# Reading substitutions in a minibinder against a Clytia protein

A tyrosine on a helix, followed directly by a valine and a phenylalanine, marks this site on a cnidarian restricted protein from Clytia hemisphaerica. Nearby lie a loop asparagine and a strand bearing lysine and serine.

Target sequence: MPDYARAIIHFSKSDMAVAISNASTKKEKDYRYAVVGVMTLPALFREDPKHYYGIDNTLTPRISHANPDIFDEQEFFIHLDGITIGKSRDPLTALTLMYSCYYVFNLVYPKELQSSLEFIQRFLVKIGDGSKPSGKLITAIT

Starting minibinder, 82 residues: SYLAKIDAYLKELDDLKKEVDDKKKKGKGDPDVLDMIKFLENVIKNSALKQKADGKATKPNKKLLRRQGIGIRILRSILNNQ

Folding the sequences together gives this model.
Amino acid sequence: MPDYARAIIHFSKSDMAVAISNASTKKEKDYRYAVVGVMTLPALFREDPKHYYGIDNTLTPRISHANPDIFDEQEFFIHLDGITIGKSRDPLTALTLMYSCYYVFNLVYPKELQSSLEFIQRFLVKIGDGSKPSGKLITAIT
Amino acid sequence: SYLAKIDAYLKELDDLKKEVDDKKKKGKGDPDVLDMIKFLENVIKNSALKQKADGKATKPNKKLLRRQGIGIRILRSILNNQ
Repeated sequence: MPDYARAIIHFSKSDMAVAISNASTKKEKDYRYAVVGVMTLPALFREDPKHYYGIDNTLTPRISHANPDIFDEQEFFIHLDGITIGKSRDPLTALTLMYSCYYVFNLVYPKELQSSLEFIQRFLVKIGDGSKPSGKLITAIT
Repeated sequence: SYLAKIDAYLKELDDLKKEVDDKKKKGKGDPDVLDMIKFLENVIKNSALKQKADGKATKPNKKLLRRQGIGIRILRSILNNQ
């Protein structure tokens, strides 16, 4: 999990790489990698994290956080249909919980997150369906 | 069969709940997945009750059940810290 987050951050923003380098412990550094990975994954595919992060009233699964400083250790909550249905202190576990909702509740991938959710499926939870990866996904990982 | 697969999934979900409870008793932190496990358990139980009551009048939703099985494997992976 951290290895994929580190790759994503390296491609996304140098400023976030600096924020991670300022972490004082390996645990804090790994946490910050995970947070940035969650927040920036959609940008790799020209997708917007607002479609899975925040508590806007939608029919799709969402992540939120309790502590205003997202780089401080805290609790993440998983929402669906305005209801809190899960939690985790680990950002990548929170992402995986959010993703699991698509199978638990039999949801269709929204177009706005298609490539992000395909990446999570293939590389973070490693559930292949026999289809070929999209061009956006192949470009992002080469 | 459809009902046999439901029984297997409910057993796996019960095992997951026990593993979460065991981790909680040992002070291993908050259970990350318990609410999701309980929700999925309720949905699958309700599907079983409806199928038993309806019999042949209702076609089993096998595709939904397969996707729920994948959901169970994801929850197992989270608990195992994959």

All structures and binding effects here are computed, not measured.

The binder's helix 2 lays M36, F39 and L40 against target I85, C101, V104 and F105. Its helix 3 runs past that tyrosine, Y103, and on to target T96 and L97. Each candidate is compared with the reference, the best design so far.

## F39H + R67P

F39H + R67P is predicted to be highly unfavorable for binding. In the reference, binder F39 rests against target F105, while R67 lies along Y103 and hydrogen-bonds to N106 and the backbone of Y102 and L107. Proline cannot supply these bonds and disrupts helices, and histidine is more polar than phenylalanine. The candidate has no reliable placement on the target.

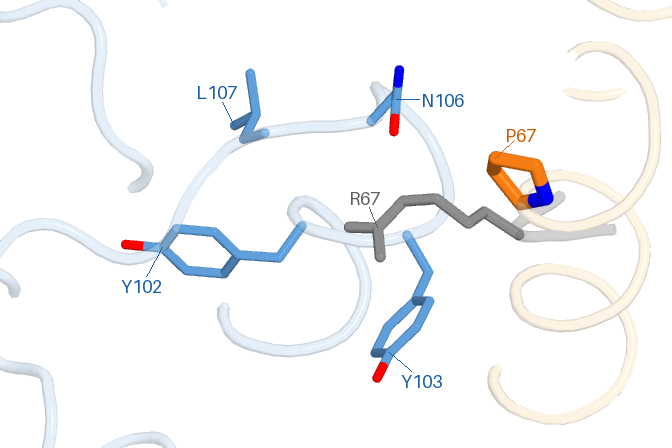
R67P overlaid on the reference pose by target Y102, Y103, N106 and L107, with the old side chain gray, the new orange and target residues blue. Throughout, dashed lines are the polar contacts of just the one model drawn; the text counts only contacts that most of the models share.

## R67E + G71L

If R67E + G71L is applied, modelled binding goes down sharply. Glutamate cannot donate hydrogen bonds to backbone carbonyls as arginine does. Binder G71 only grazes target Y103 and V104, but leucine may not fit there. Without a dependable pose, both explanations remain inferences.

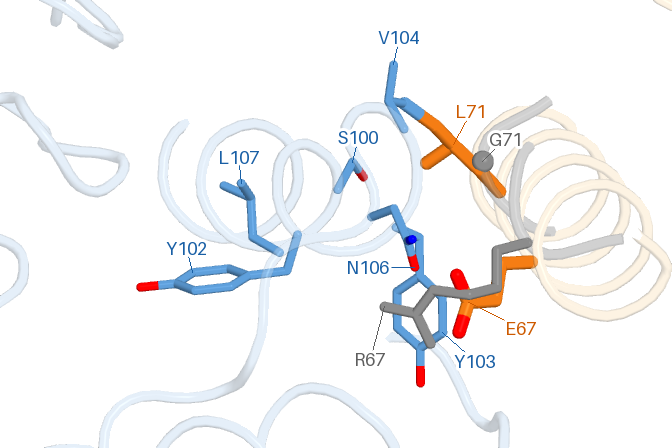
R67E + G71L near target Y102, Y103, V104 and N106.

## D30E + I70R

The D30E + I70R pair compromises predicted affinity. In a binder loop, D30 trades its salt bridge with target K87 for glutamate hydrogen bonds to S88 and the R89 backbone. On helix 3, R70 keeps the isoleucine's contact with target Y103 but loses I127. Binder M36 also leaves target C101 and V104, so lost nonpolar contact may outweigh the gains.

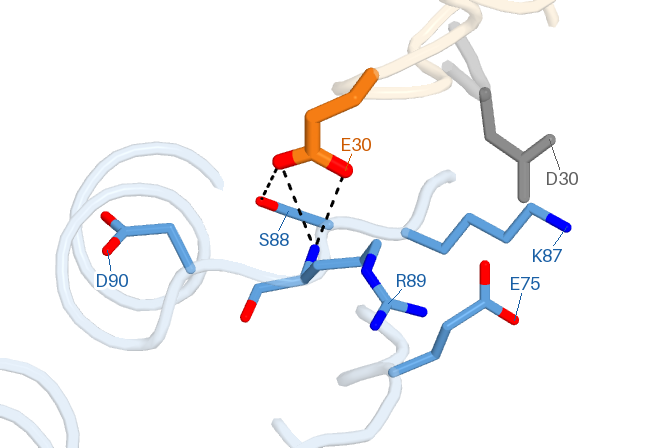
D30E near target K87, S88 and R89.

## Q68F + Q82A

Applied to this binder, Q68F + Q82A is predicted to be very detrimental, and no trustworthy complex emerges. Binder Q68 merely brushes target Y103 and V104, and terminal Q82 has no lasting contact. A ring at 68 might crowd the helices, but these sparse contacts do not explain the result.

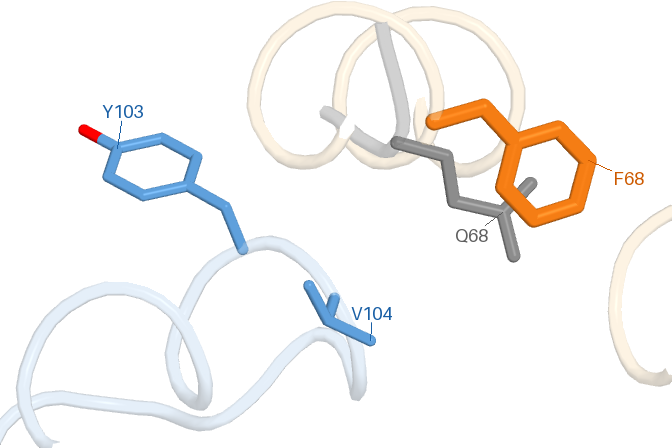
Q68F overlaid on the reference pose near target Y103 and V104.

## D32E + G71L

Against the reference, D32E + G71L likely loses by a wide margin in predicted binding. Binder D32, early in helix 2, hydrogen-bonds to target S88, and glutamate moves that charge one carbon outward. The pose is unresolved, as it was with the earlier G71L pair, which casts suspicion on the leucine without isolating it.

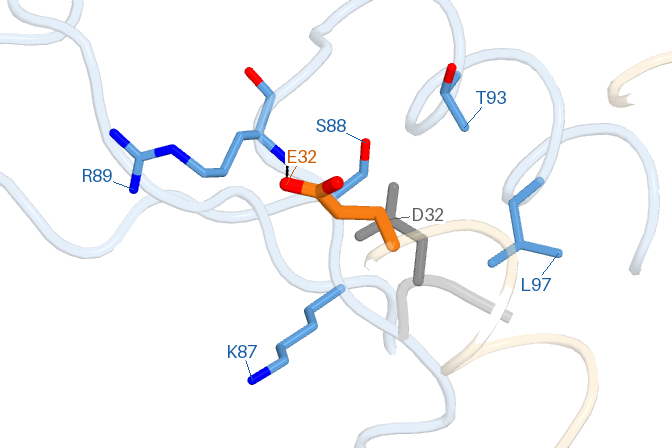
D32E near target K87, S88 and R89.

## D32R + L64A

If D32R + L64A is introduced, binding is expected to weaken greatly. Arginine replaces the binder's hydrogen-bond partner for target S88, bringing positive charge near K87. Alanine removes most of the helix 3 side chain that meets target N106. Either could matter, and the pose is too uncertain to tell.

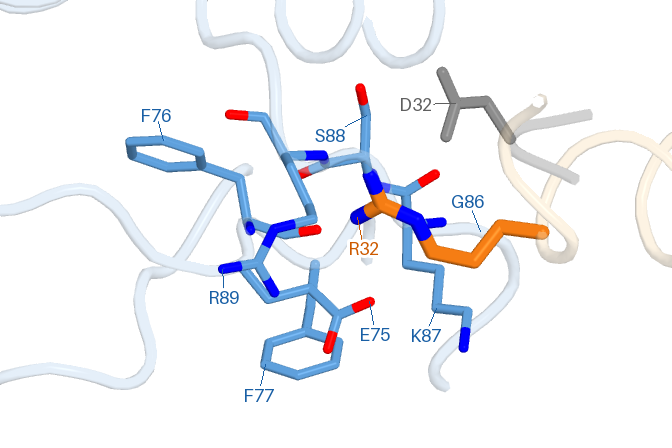
D32R overlaid on the reference pose near target E75, K87 and S88.

## V33T + L64V

V33T + L64V is computed to be strongly unfavorable for binding, with no settled pose. Threonine adds a hydroxyl where binder V33 skims the nonpolar target L97. Valine is shorter than leucine and less suited to helices, so it may fall short of target N106.

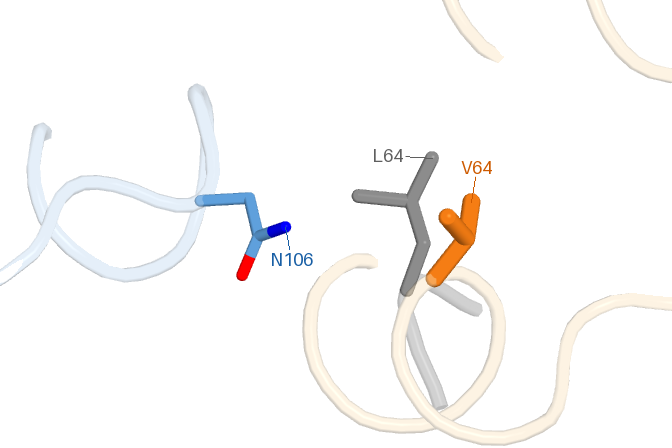
L64V overlaid on the reference pose beside target N106.

## D32E + M36L

With D32E + M36L applied, predicted binding drops steeply and the binder cannot be placed reliably. M36 normally reaches target I85, C101 and V104, and branched leucine may not follow the path of flexible methionine. The longer acid at 32 could also disturb the bond to target S88.

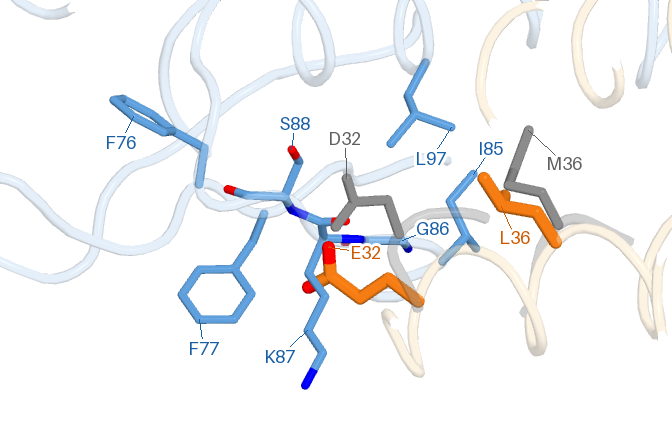
M36L + D32E overlaid on the reference pose near target I85, K87, S88 and L97.

## P31Q + M36L

The P31Q + M36L pair severely compromises modelled affinity, again leaving the pose uncertain. Binder P31 has only glancing contact with target K87, though its rigidity may help start helix 2. The recurrence of M36L hints that shape matters at 36 as well as hydrophobicity.

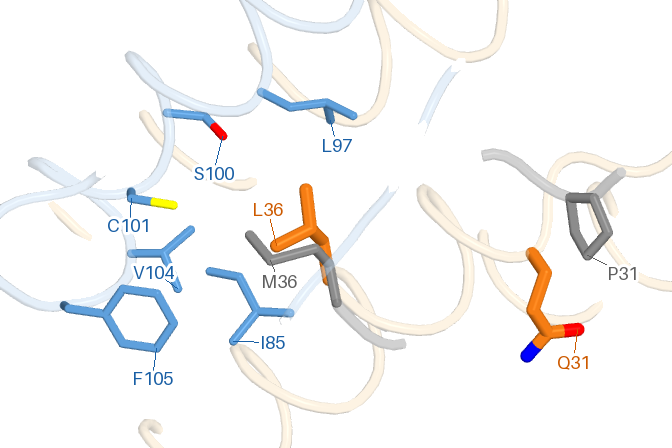
M36L + P31Q with target I85, C101, V104 and F105.

## G71D + I78M

In this binder, G71D + I78M is predicted to be highly detrimental. Aspartate could bury a charge against target Y103 and V104, while methionine reshapes the contact binder I78 makes with target T96 and L97. No credible pose is available to check either idea.

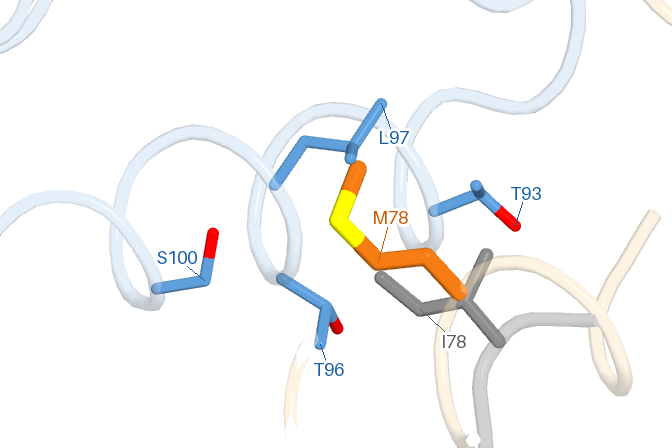
I78M overlaid on the reference pose near target T96 and L97.

## D32S + P60E

Against the reference, D32S + P60E likely wins on predicted binding. The binder gives up the aspartate's bond to target S88, and the smaller serine meets G86 and hydrogen-bonds to the K87 backbone. Position 60 has no lasting target contact before or after, though removing proline may alter helix 3.

Binder F39 and L75 now reach target V104, and I74 reaches Y103, while M36 loses C101. The helices may be seating better, but neither substitution can claim that alone. Both carry forward in the new reference.

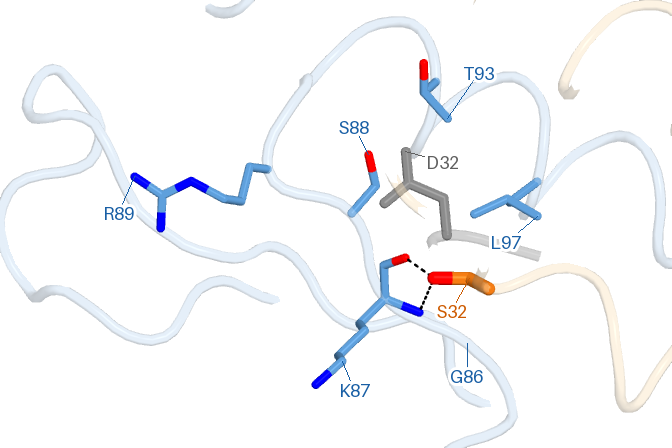
D32S near target G86, K87 and S88.

## V33Y + I74L

If V33Y + I74L is introduced, binding is expected to weaken substantially. Binder Y33 makes fuller contact with target L97 than valine did. L74 retains target Y99, S100, Y103 and I127 and adds V125. These gains do not explain the loss: touching more residues need not mean fitting better.

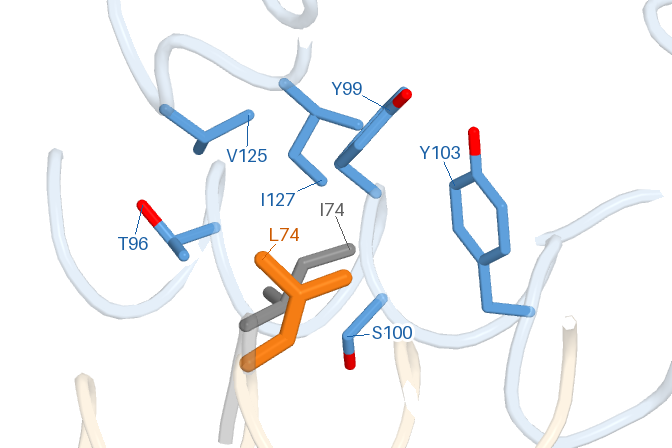
I74L among target Y99, S100, Y103, V125 and I127.

## F39M + E41F

F39M + E41F is predicted to be favorable for binding. The pose shifts, and binder position 39 moves from target V104 and F105 to I85, a nonpolar strand residue well suited to methionine. Neither E41 nor F41 holds a target contact, so any effect there is presumably indirect.

Binder V33 now settles against target S88, T93 and L97, while M36 and L75 release V104 and S32 leaves G86. The gain may come from this reseating of helix 2. The pair carries forward as the reference.

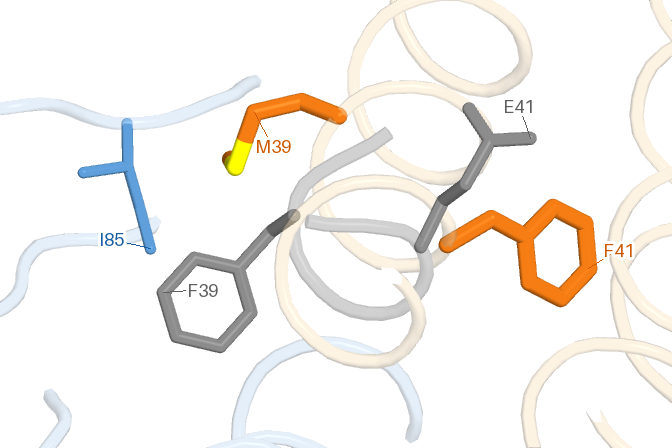
F39M + E41F with target I85, the old binder overlaid on the new pose.

## R67E + I74L

If R67E + I74L is applied, computed binding goes down heavily, and no convincing pose remains. Binder R67 still bonds to target Y102, N106 and L107 in this reference, while I74 meets Y99, S100 and Y103. Every replacement of R67 has accompanied a large loss, consistent with an anchoring role, though I74L is also suspect.

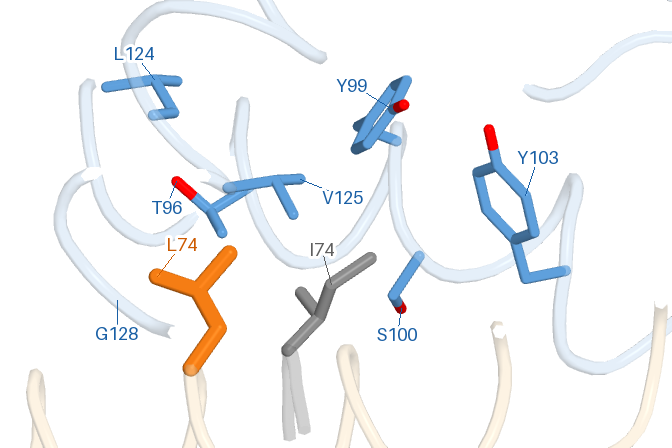
I74L overlaid on the reference pose near target Y99, S100 and Y103.

## L75F + Q82E

The L75F + Q82E pair badly compromises predicted affinity. Binder F75 presses against target S100 and V104, which leucine only grazed, and position 82 loses its faint contact with T93. Binder S32 gains a bond to the target K87 backbone, but D30 loses its bond to R89, V33 loses T93 and V43 loses V104. The ring may be displacing helix 2.

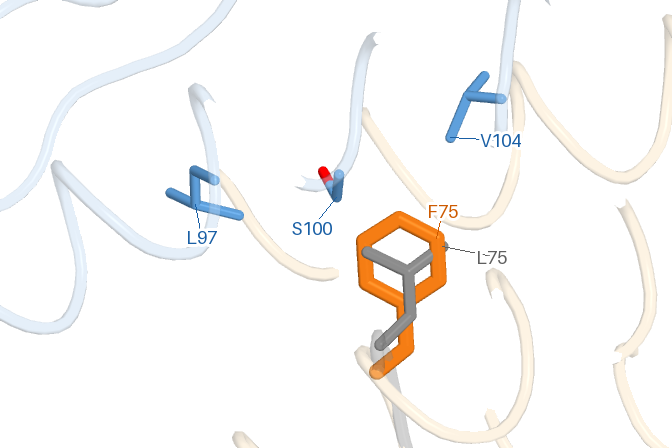
L75F near target L97, S100 and V104.

## S32K + L64N

Applied here, S32K + L64N is predicted to be neutral for binding. Binder K32 keeps the contact with target K87 and forms a salt bridge with target E75, an attraction perhaps offset by the two lysines' proximity. N64 replaces leucine's packing against target N106 with a hydrogen bond, which suits an amide partner. The reference stays.

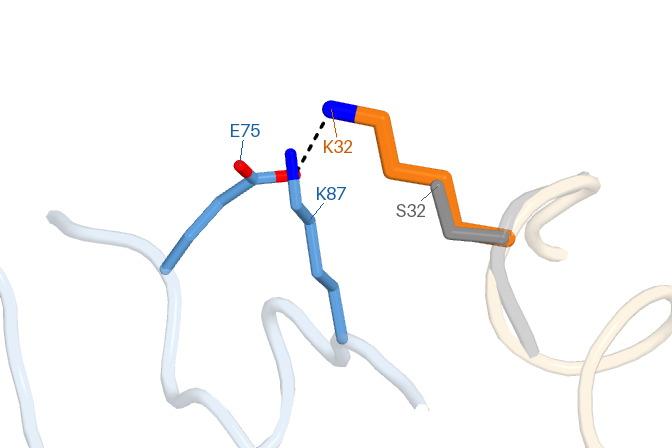
S32K with target E75 and K87.

## M36F + L40W

Against the reference, M36F + L40W likely loses heavily on modelled binding. Binder M36 spans target I78, I85, G86 and L97; phenylalanine keeps only I85 and adds F105. W40 retains target F105 but loses V104. The pose shifts, and binder S32 and V33 leave target K87 and S88, suggesting that the rings are too bulky together.

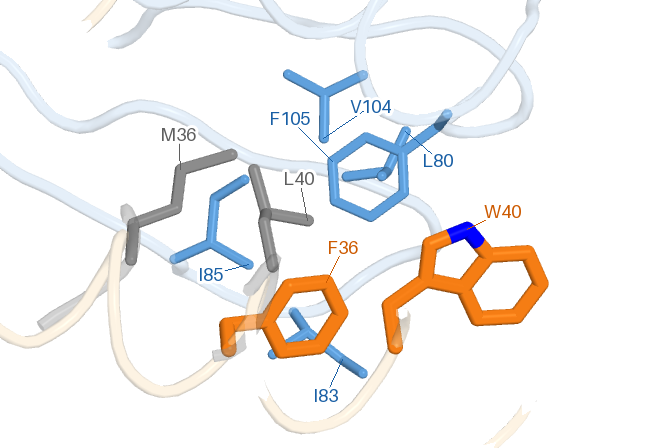
M36F + L40W near target I85, V104 and F105, the old binder overlaid on the new pose.

## S32D + G71A

If S32D + G71A is introduced, binding is expected to stay about the same. Binder D32 forms a salt bridge with target K87 but sits near target E75, mirroring the lysine's compromise. A71 fits against target Y103 and V104, so there seems to be room for a methyl group. The reference is unchanged.

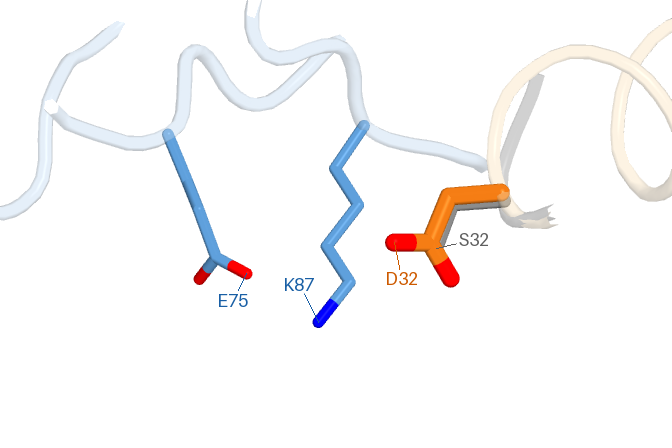
S32D with target E75 and K87.

## Q68Y + I74M

Q68Y + I74M is predicted to be markedly unfavorable for binding. Binder Y68 makes only glancing contact with target Y103 and V104. M74 keeps target Y99, S100 and Y103 and extends to V125 and I127. As with leucine at 74, the wider contact leaves the loss unexplained.

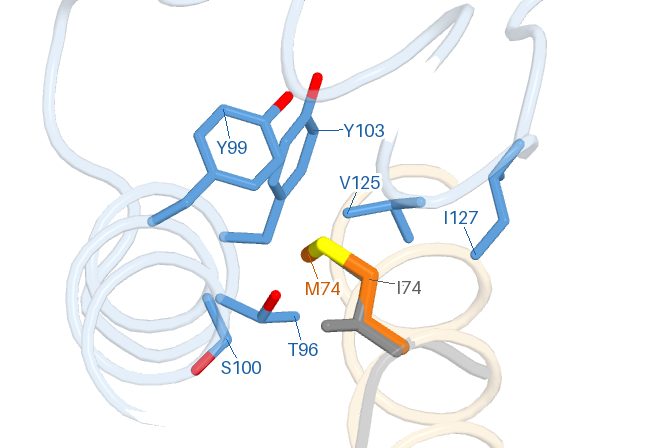
I74M among target Y99, S100, Y103, V125 and I127.

## What the target wants

The best design carries D32S + F39M + E41F + P60E. Its predicted binding far exceeds that of the start, and its interface is modelled with confidence.

Final sequence: SYLAKIDAYLKELDDLKKEVDDKKKKGKGDPSVLDMIKMLFNVIKNSALKQKADGKATKENKKLLRRQGIGIRILRSILNNQ

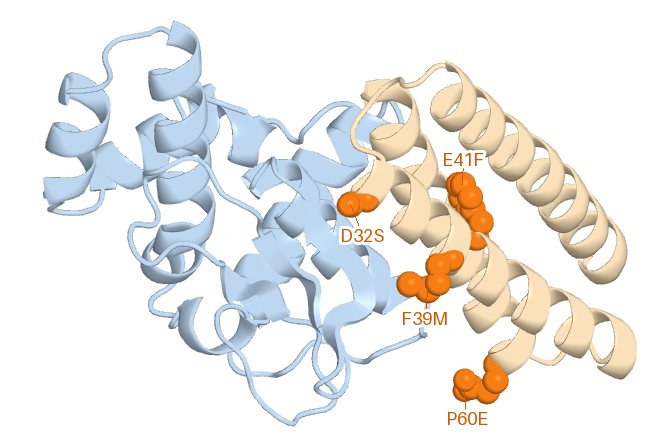
The final complex, with the target pale blue, the binder pale orange and substituted side chains as orange spheres.

Because substitutions came in pairs, single-position preferences are inferences. On the binder's helix 3, the predictions favor arginine at 67, bonding to target N106 and the Y102 and L107 backbone. They favor isoleucines at 70, 74 and 78 along the target helix from T96 to Y103, with glycine or alanine at 71. Leucine or asparagine at 64 suits target N106.

On helix 2, they favor nonpolar side chains of moderate size: V33 against target T93 and L97, methionines at 36 and 39 against I85, and L40, V43 and I44 around V104. Nearby, binder D30 bonds to the target R89 backbone. Serine serves at 32, where lysine or aspartate brings no evident gain between target E75 and K87.

The predictions argue against replacing binder R67, M36 or I74, putting bulk or charge at 71, and adding aromatic rings at 33, 36, 40, 68 or 75, even where these make new contacts.